Researcher: The target is an aminotransferase from an unclassified Hahella, possibly just one domain of it.
Target sequence: MKLLEFIDRVKKRPGMYLYGDNPLNSLEMMIYGYEVALKNHAIEGDLCNFRAEFNNYLFKALGWSTSRGWSNAIVANTASTEEATEIFFDLVGRFVLLKYGIKSSIYDG
Starting binder: SVNEEGLTEDEKRINRIAARHVAEFARELEEAGGDKREIKRLILKMRIFVAASPYEDLGQRIIARYEQ

Predicted starting complex, target first:
Amino acid sequence: MKLLEFIDRVKKRPGMYLYGDNPLNSLEMMIYGYEVALKNHAIEGDLCNFRAEFNNYLFKALGWSTSRGWSNAIVANTASTEEATEIFFDLVGRFVLLKYGIKSSIYDG
Amino acid sequence: SVNEEGLTEDEKRINRIAARHVAEFARELEEAGGDKREIKRLILKMRIFVAASPYEDLGQRIIARYEQ
């Protein structure tokens, strides 16, 4: 759940978190580092496998290869950095709704 | 409606979200006026929001009108 709170903070204040020429890749690395930190400190959470599960979601829902990660998959299928960012948040919102909406209404996308 | 019998409240909410997005994106596709970039963006959003919903077939039929 704390990872979803972080992603929601990024959505609300993208200028604080999204940097450089490839901001989604930077975000992917931040989230991956967060997952590694959770595992290294034995902190359990529903999203400790976000990278693997979100990659699978992109493949199952849209047929997108994620061999180079979800950020590159999104960038490859969008026309601009701004569109890639918009589509990322749409995808996360839909992923959370489909994955957890049956069990929890806290995360409305 | 009959299509919501036996569904949980979460499933009903998921389906209503998809229905809203199909209507919204269908309207925006008509308003795009042949703008190919906007049409591509809207097609992608339609695919995202109808996936795993009862509206997937309807979404694909709408998309087909704008793909050559």
């Amino acid at each position: 759940m704390k990872l979803l709170e972080f992603i929601d903070r990024v959505k609300k204040r993208p200028g604080m978190y999204l940097y450089g020429d490839n901001p989604l890749n930077s975000l992917e690395m931040m989230i991956y580092g967060y997952e590694v930190a959770l595992k290294n400190h034995a902190i359990e959470g529903d999203l400790c496998n976000f990278r693997a599960e979100f990659n699978n979601y992109l493949f199952k829902a849209l047929g997108w290869s994620t061999s180079r990660g979800w950020s590159n998959a999104i960038v490859a299928n969008t026309a601009s950095t701004e569109e890639a960012t918009e589509i990322f948040f749409d995808l996360v919102g839909r992923f959370v709704l489909l994955k957890y909406g049956i069990k929890s209404s806290i995360y409305d996308g | 409606s009959v299509n919501e019998e036996g569904l949980t409240e979460d499933e009903k909410r998921i389906n209503r979200i998809a229905a809203r997005h199909v209507a919204e994106f269908a309207r925006e596709l008509e308003e795009a006026g042949g703008d190919k970039r906007e049409i591509k963006r809207l097609i992608l959003k339609m695919r995202i929001f109808v996936a795993a919903s009862p509206y997937e077939d309807l979404g694909q039929r709408i998309i087909a009108r704008y793909e050559q």

Modeller: Every structure and binding effect discussed here is a computed prediction, and none has been measured.

Researcher: Trial 1 is A51D, made on the starting design, which is the first parent. A51 sits in the binder's loop after helix 2, and its backbone hydrogen-bonds to the target's R94. What does an acidic side chain do there?

Modeller: The edit is computed to be strongly unfavorable, so the parent stays as it is. The model finds no reliable placement for D51, so its contacts can't be read. One possible reason is the cost of burying a charge where a small, neutral methyl group had been.

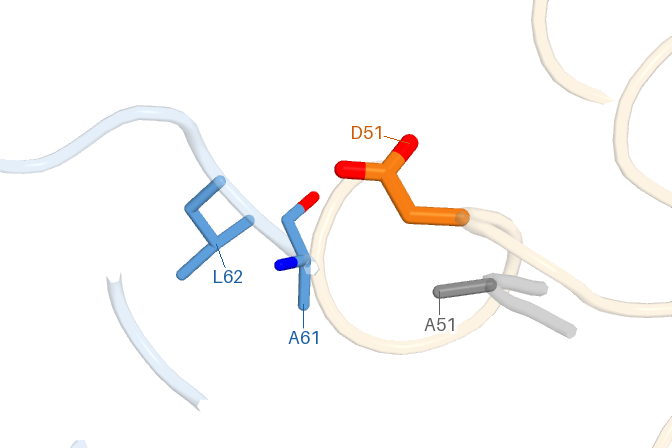
A51D laid onto the parent's pose, near target A61 and L62, with the old side chain gray, the new one orange and the target's residues blue. Only one of the repeated predictions is pictured each time, with dashes for its possible hydrogen bonds; the text counts only contacts that most of the models share.

Researcher: Trial 2 joins two edits, R13V/L44Y. On helix 1, R13 only grazes the target's L97 and D108. On helix 2, L44 packs against the target's W64 and I87. Does the pair help?

Modeller: No, together the two are computed to be strongly unfavorable, and neither new side chain is placed with confidence. The parent is unchanged. Tyrosine is bulkier and more polar than leucine, which may suit a greasy contact poorly, but this trial can't divide the blame between the edits.

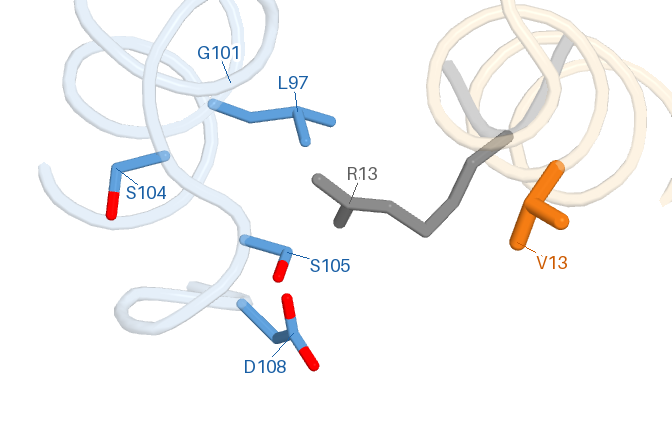
R13V laid onto the parent's pose, near target L97, G101, S104, S105 and D108.

Researcher: Trial 3 is R13W/I48V. R13 is the same lightly touching residue, now made large and aromatic. I48, on helix 2, packs on the target's L62, I87, L91 and R94, and loses one carbon. How does that come out?

Modeller: Strongly unfavorable, by the computation, and the parent stands. Here the contacts can be read. W13 does gain packing on the target's L97 and K103, while V48 keeps I87 and L91, adds D90, and loses L62 and R94. Elsewhere, binder K45 gains packing on I87, but I17 lets go of L97, A52 of L98, and the backbone of F49 of R94. The new tryptophan contacts may come at the expense of older ones, though the two edits aren't separated.

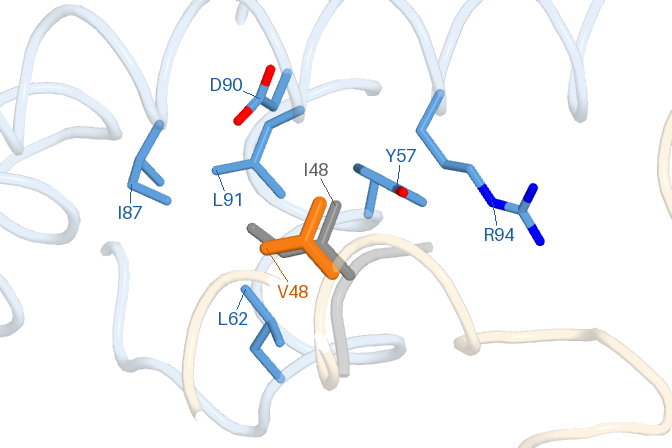
I48V, with target Y57, L62, I87, D90, L91 and R94.

Researcher: Trial 4 is I17W. I17 lies on helix 1 and packs on the target's L97. Is there room for a much larger hydrophobic side chain?

Modeller: Apparently not: the edit is computed to be strongly unfavorable, and the parent is kept. W17 has no dependable position in the model. Since both residues are hydrophobic, size is the likelier problem.

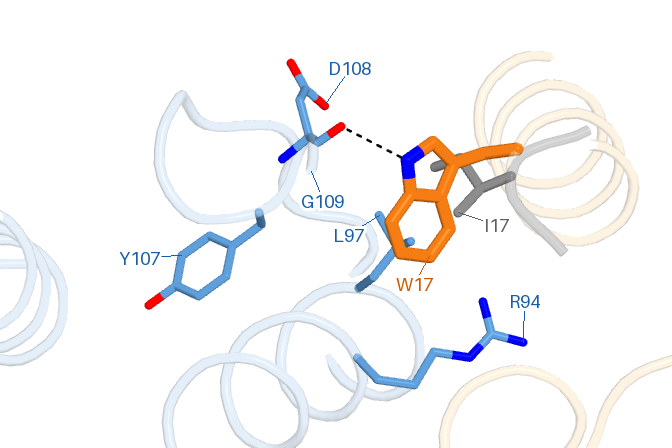
I17W, with target R94, L97, Y107, D108 and G109.

Researcher: Trial 5 is R47Y. On helix 2, the R47 side chain hydrogen-bonds to the backbone of the target's L62 and also packs on that residue. Can tyrosine stand in for it?

Modeller: The computed effect is strongly unfavorable, so R47 stays in the parent. Y47 isn't confidently placed. Tyrosine lacks arginine's positive charge and its long, flexible chain, and probably can't do both of its jobs.

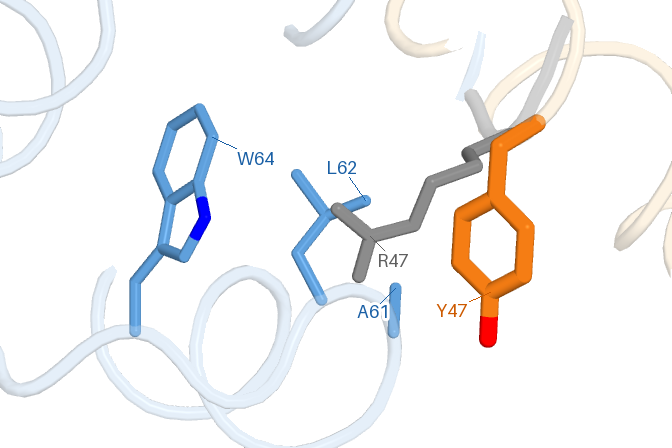
R47Y laid onto the parent's pose, near target A61, L62 and W64.

Researcher: Trial 6 is L44F, a single edit at the helix 2 leucine that packs on the target's W64 and I87. Would an aromatic ring do well beside that tryptophan?

Modeller: It is computed to be strongly unfavorable, and the parent doesn't change. The model is unsure where F44 goes. Phenylalanine is as greasy as leucine but larger and flatter, so the fit, rather than the polarity, is the likely trouble.

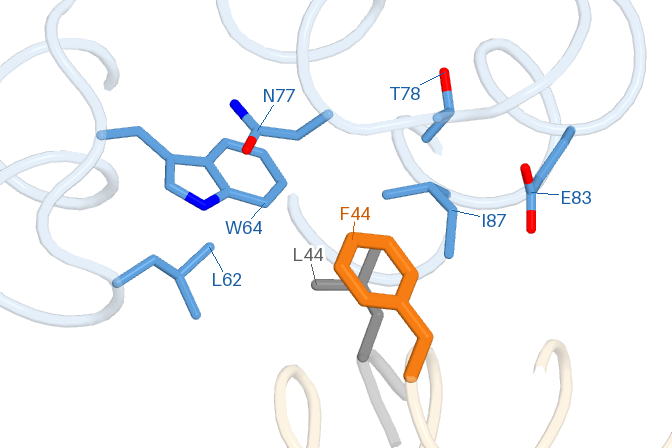
L44F, with target L62, W64, N77, T78, E83 and I87.

Researcher: Trial 7 is R47F/A51K. R47 provides the side-chain hydrogen bond to L62's backbone and packs on L62. A51 offers its own backbone to the target's R94. What happens when both change?

Modeller: The pair is computed to be strongly unfavorable, and the parent remains. Neither F47 nor K51 has a trustworthy pose. Phenylalanine can't form a side-chain hydrogen bond, and lysine brings a positive charge towards R94, which is also positive. Either could hurt, and the trial doesn't say which does.

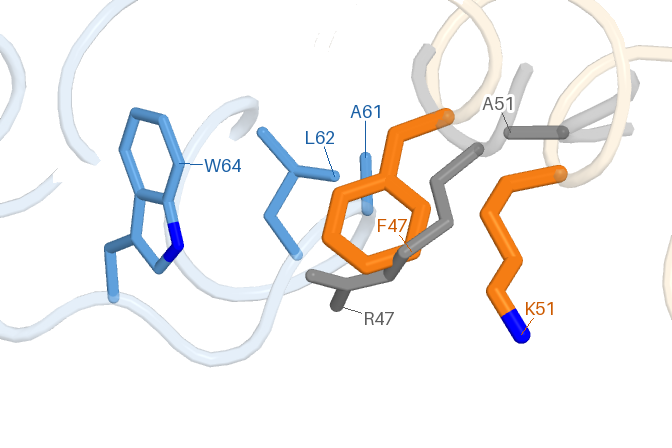
R47F and A51K laid onto the parent's pose, near target A61, L62 and W64.

Researcher: Trial 8 is I48V by itself. The parent's I48 touches the target's L62, I87, L91 and R94. Is the smaller side chain tolerated without the tryptophan at 13?

Modeller: On its own, too, I48V is computed to be strongly unfavorable. The parent keeps I48. This time V48 has no well-defined placement. Valine is just as hydrophobic in character but smaller, so it may fill the site less completely.

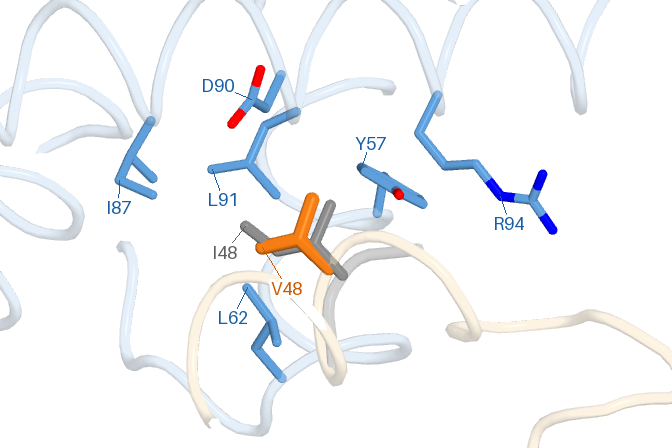
I48V as a single edit, with target Y57, L62, I87, D90, L91 and R94.

Researcher: Trial 9 is E24R. E24 is on helix 1 and has no steady contact with the target, so this swaps a negative charge for a positive one away from the interface. Does it matter?

Modeller: It does, according to the prediction: the edit is computed to be favorable, and E24R is carried into a new parent. R24 has no steady target contact either. The one change at the interface is that binder I48 now also packs on the target's D90. That is a thin basis for an explanation, and the contacts don't really supply one.

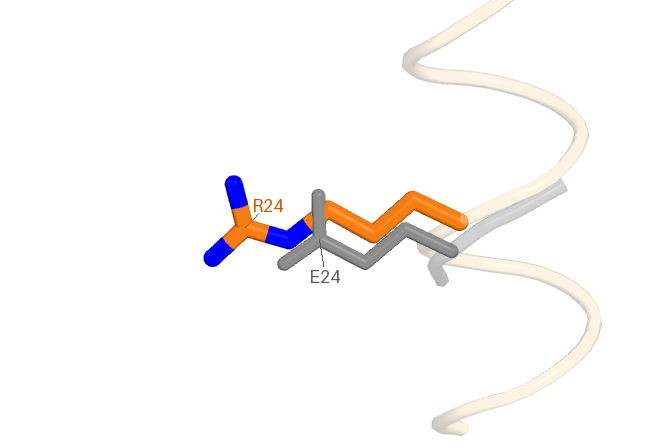
E24R, with no target residue close enough to be drawn.

Researcher: Trial 10 is R13K on that new parent. R13 now only brushes the target's I102. The charge stays; the side chain changes. Is that enough to shift anything?

Modeller: Yes, this edit is computed to be favorable as well, and the parent now carries E24R and R13K. K13 packs properly on the target's I102. Lysine's simpler, slimmer chain may lie against a hydrophobic residue more easily than arginine's.

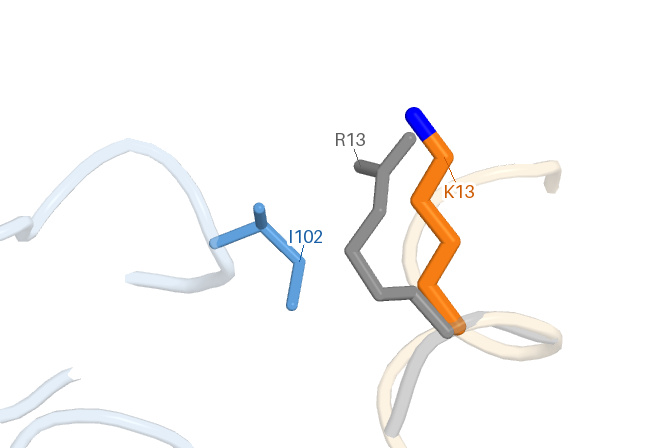
R13K, with target I102.

Researcher: Trial 11 is F49I. Near the end of helix 2, F49 packs on the target's D90, and its backbone hydrogen-bonds to R94. What does losing the ring do?

Modeller: Very little overall: the edit is computed to be neutral, so it isn't carried forward. I49 keeps the backbone hydrogen bond and packs on R94 instead of D90. Against that, binder A51 loses its backbone hydrogen bond to R94, and A52 its packing on L98. The new packing may roughly offset those losses.

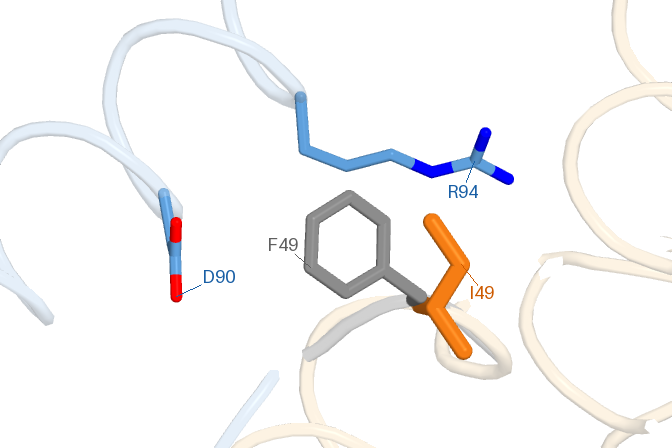
F49I, with target D90 and R94.

Researcher: Trial 12 is F25L/A51D. F25 is on helix 1 with no steady target contact. A51 packs on the target's A61 and gives R94 a backbone hydrogen bond. A51D was tried before, but on the starting design. How does it do here?

Modeller: This time the combination is computed to be favorable, and both edits join E24R and R13K in the parent. D51 keeps both of A51's contacts, and L25 still has none. Two others vanish: I48's packing on L62 and F49's backbone hydrogen bond to R94. The contacts therefore don't explain the gain. Either F25L or the altered background could be what makes D51 acceptable, and no trial isolates it.

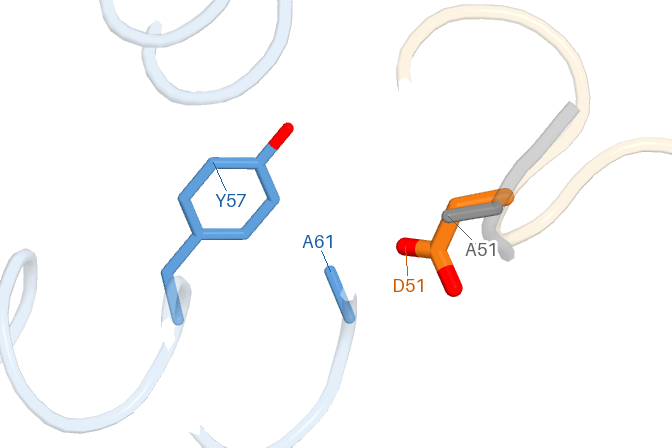
A51D, with target Y57 and A61.

Researcher: Trial 13 is I17G/I48L. I17 packs on the target's L97. I48 now packs on I87, D90, L91 and R94. One edit strips a side chain away; the other keeps the size but moves the branch. What results?

Modeller: Together they are computed to be strongly unfavorable, and the parent is retained. Neither residue can be placed confidently. Glycine has no side chain to cover L97, and it also tends to loosen a helix, so it could be enough by itself. Whether leucine at 48 does harm is left open.

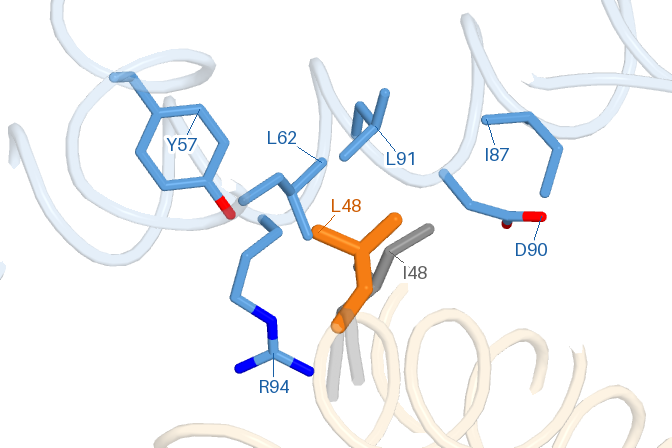
I48L, with target Y57, L62, I87, D90, L91 and R94.

Researcher: Trial 14 is K13R/F49Y. It returns arginine to position 13, where K13 packs on the target's I102, and adds a hydroxyl to F49, which packs on D90. Do those polar groups pay off?

Modeller: The pair is computed to be neutral, so the parent keeps K13 and F49. There are gains: R13's side chain hydrogen-bonds to the backbone of the target's G101, and Y49 hydrogen-bonds to D90, packs on D90 and R94, and regains the backbone bond to R94. K45 also packs on I87. But R13 sits close to the target's K103, a like charge, and I14 loses I102. Those costs may cancel the gains.

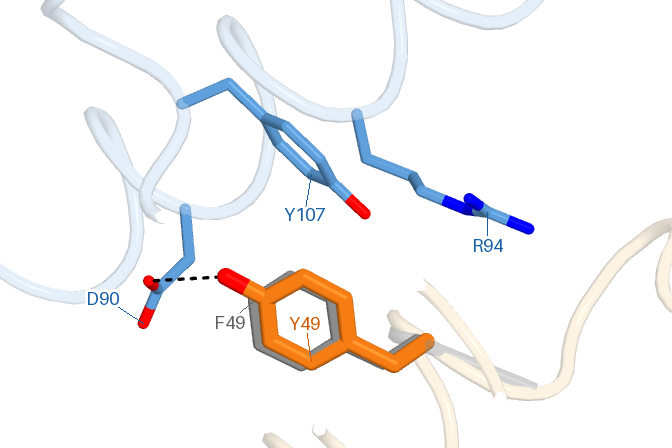
F49Y, with target D90, R94 and Y107.

Researcher: Trial 15 is R41N/A52S. On helix 2, R41 packs on the target's E83 and forms a salt bridge with E86. In the loop, A52 packs on L98. What if both become small and polar?

Modeller: That is computed to be strongly unfavorable, and the parent holds. Neither new residue has a settled pose. Asparagine carries no charge, so it can't replace the salt bridge to E86, a likely loss, though A52S may contribute.

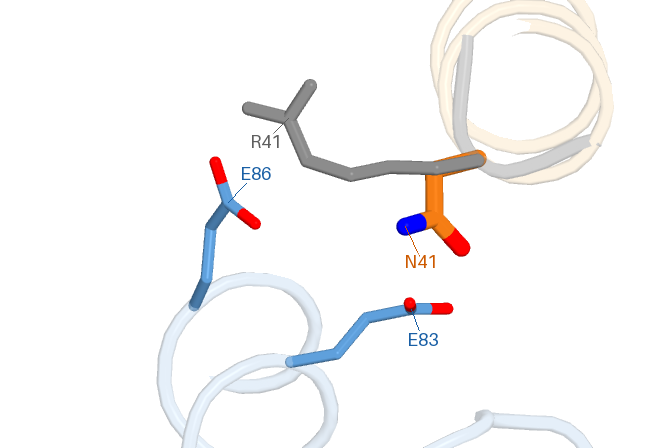
R41N laid onto the parent's pose, near target E83 and E86.

Researcher: Trial 16 is L44A. In the current parent, L44 packs on the target's L62, W64 and I87. Larger residues were tried here earlier; is a smaller one any better?

Modeller: No, L44A is computed to be strongly unfavorable too, and L44 stays. A44 isn't reliably positioned. Alanine is probably too short to cover the hydrophobic surface that leucine reaches.

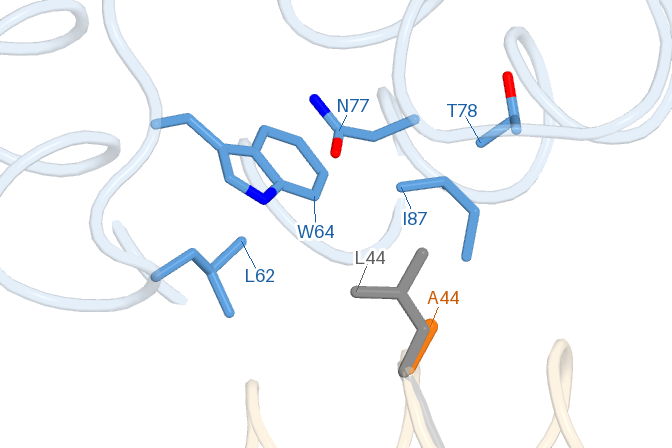
L44A laid onto the parent's pose, near target L62, W64, N77, T78 and I87.

Researcher: Trial 17 is R37M. R37, on helix 2, only skims the target's A79. Does its charge matter?

Modeller: The edit is computed to be unfavorable, though less severely than many others, and the parent is unchanged. M37 skims A79 just as R37 did. The only listed loss is I14's packing on I102, over on helix 1, so the contacts at position 37 don't account for the result.

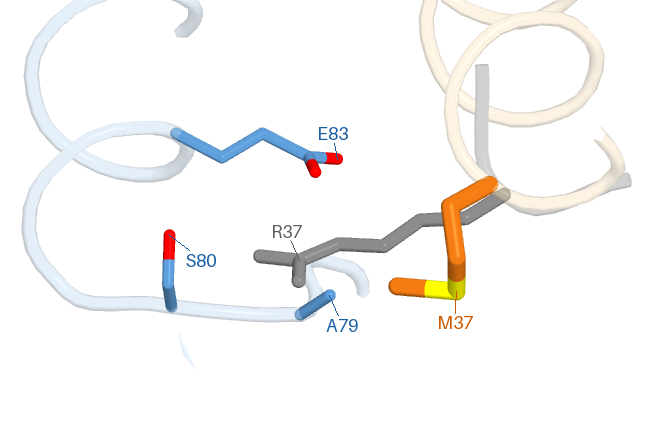
R37M, with target A79, S80 and E83.

Researcher: Trial 18 is I48T. I48 packs on the target's I87, D90, L91 and R94. Threonine keeps a branched shape but swaps in a hydroxyl. Is that acceptable?

Modeller: It is computed to be strongly unfavorable, and I48 remains. T48 has no confident placement. Threonine is smaller and more polar than isoleucine, a likely handicap against I87 and L91.

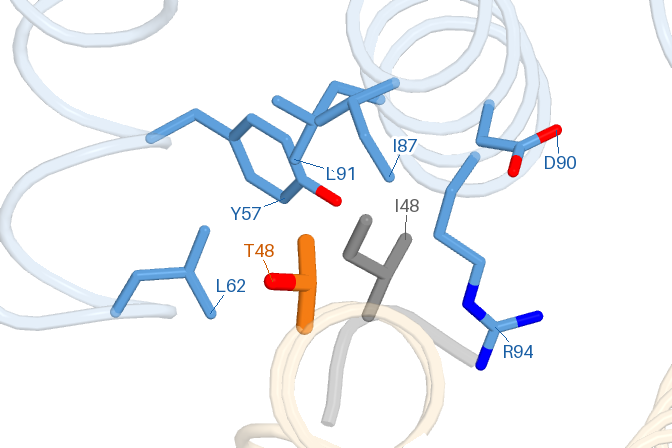
I48T laid onto the parent's pose, near target Y57, L62, I87, D90, L91 and R94.

Researcher: Which design stands at the end?

Modeller: The parent from trial 12, carrying R13K, E24R, F25L and A51D. Its binding is predicted to be far better than the starting design's, with a confidently modelled interface.
Final design: SVNEEGLTEDEKKINRIAARHVARLARELEEAGGDKREIKRLILKMRIFVDASPYEDLGQRIIARYEQ

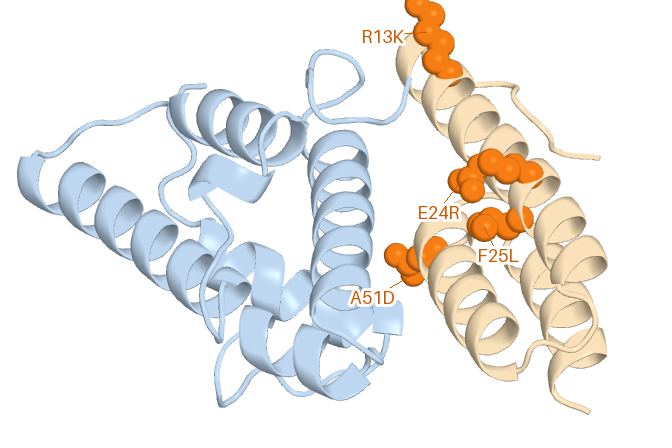
The whole final complex, with the target pale blue, the binder pale orange and the side chains that differ from the start as orange spheres.

Researcher: What does this target want from a binder?

Modeller: The predictions favor a snug hydrophobic core with charges around it. On helix 2, L44 covers L62, W64 and I87, and neither a smaller nor an aromatic residue replaces it. I48, against I87 and L91, should stay isoleucine: valine and threonine each fail alone, while leucine was tested only beside I17G. On helix 1, I17 needs a mid-sized hydrophobic side chain for L97; tryptophan fails alone, and glycine fails alongside I48L.

Around that core, the target's acidic E83, E86 and D90 suit basic residues. R41 and K45 form the salt bridges, though K45 was never varied and R41N was tested only with A52S. R47 should keep its side-chain bond to L62's backbone. At 13, lysine against I102 is favored over arginine, while the valine and tryptophan trials were confounded by second edits.

Position 49 is more forgiving. Position 51 depends on context: aspartate fails on the starting design but is accepted later, alongside F25L. E24R and R37M are reminders that residues with little or no target contact can still shift the prediction. What to avoid, then, is resizing the core residues, putting polar groups into it, or giving up the basic side chains that face the acidic patch.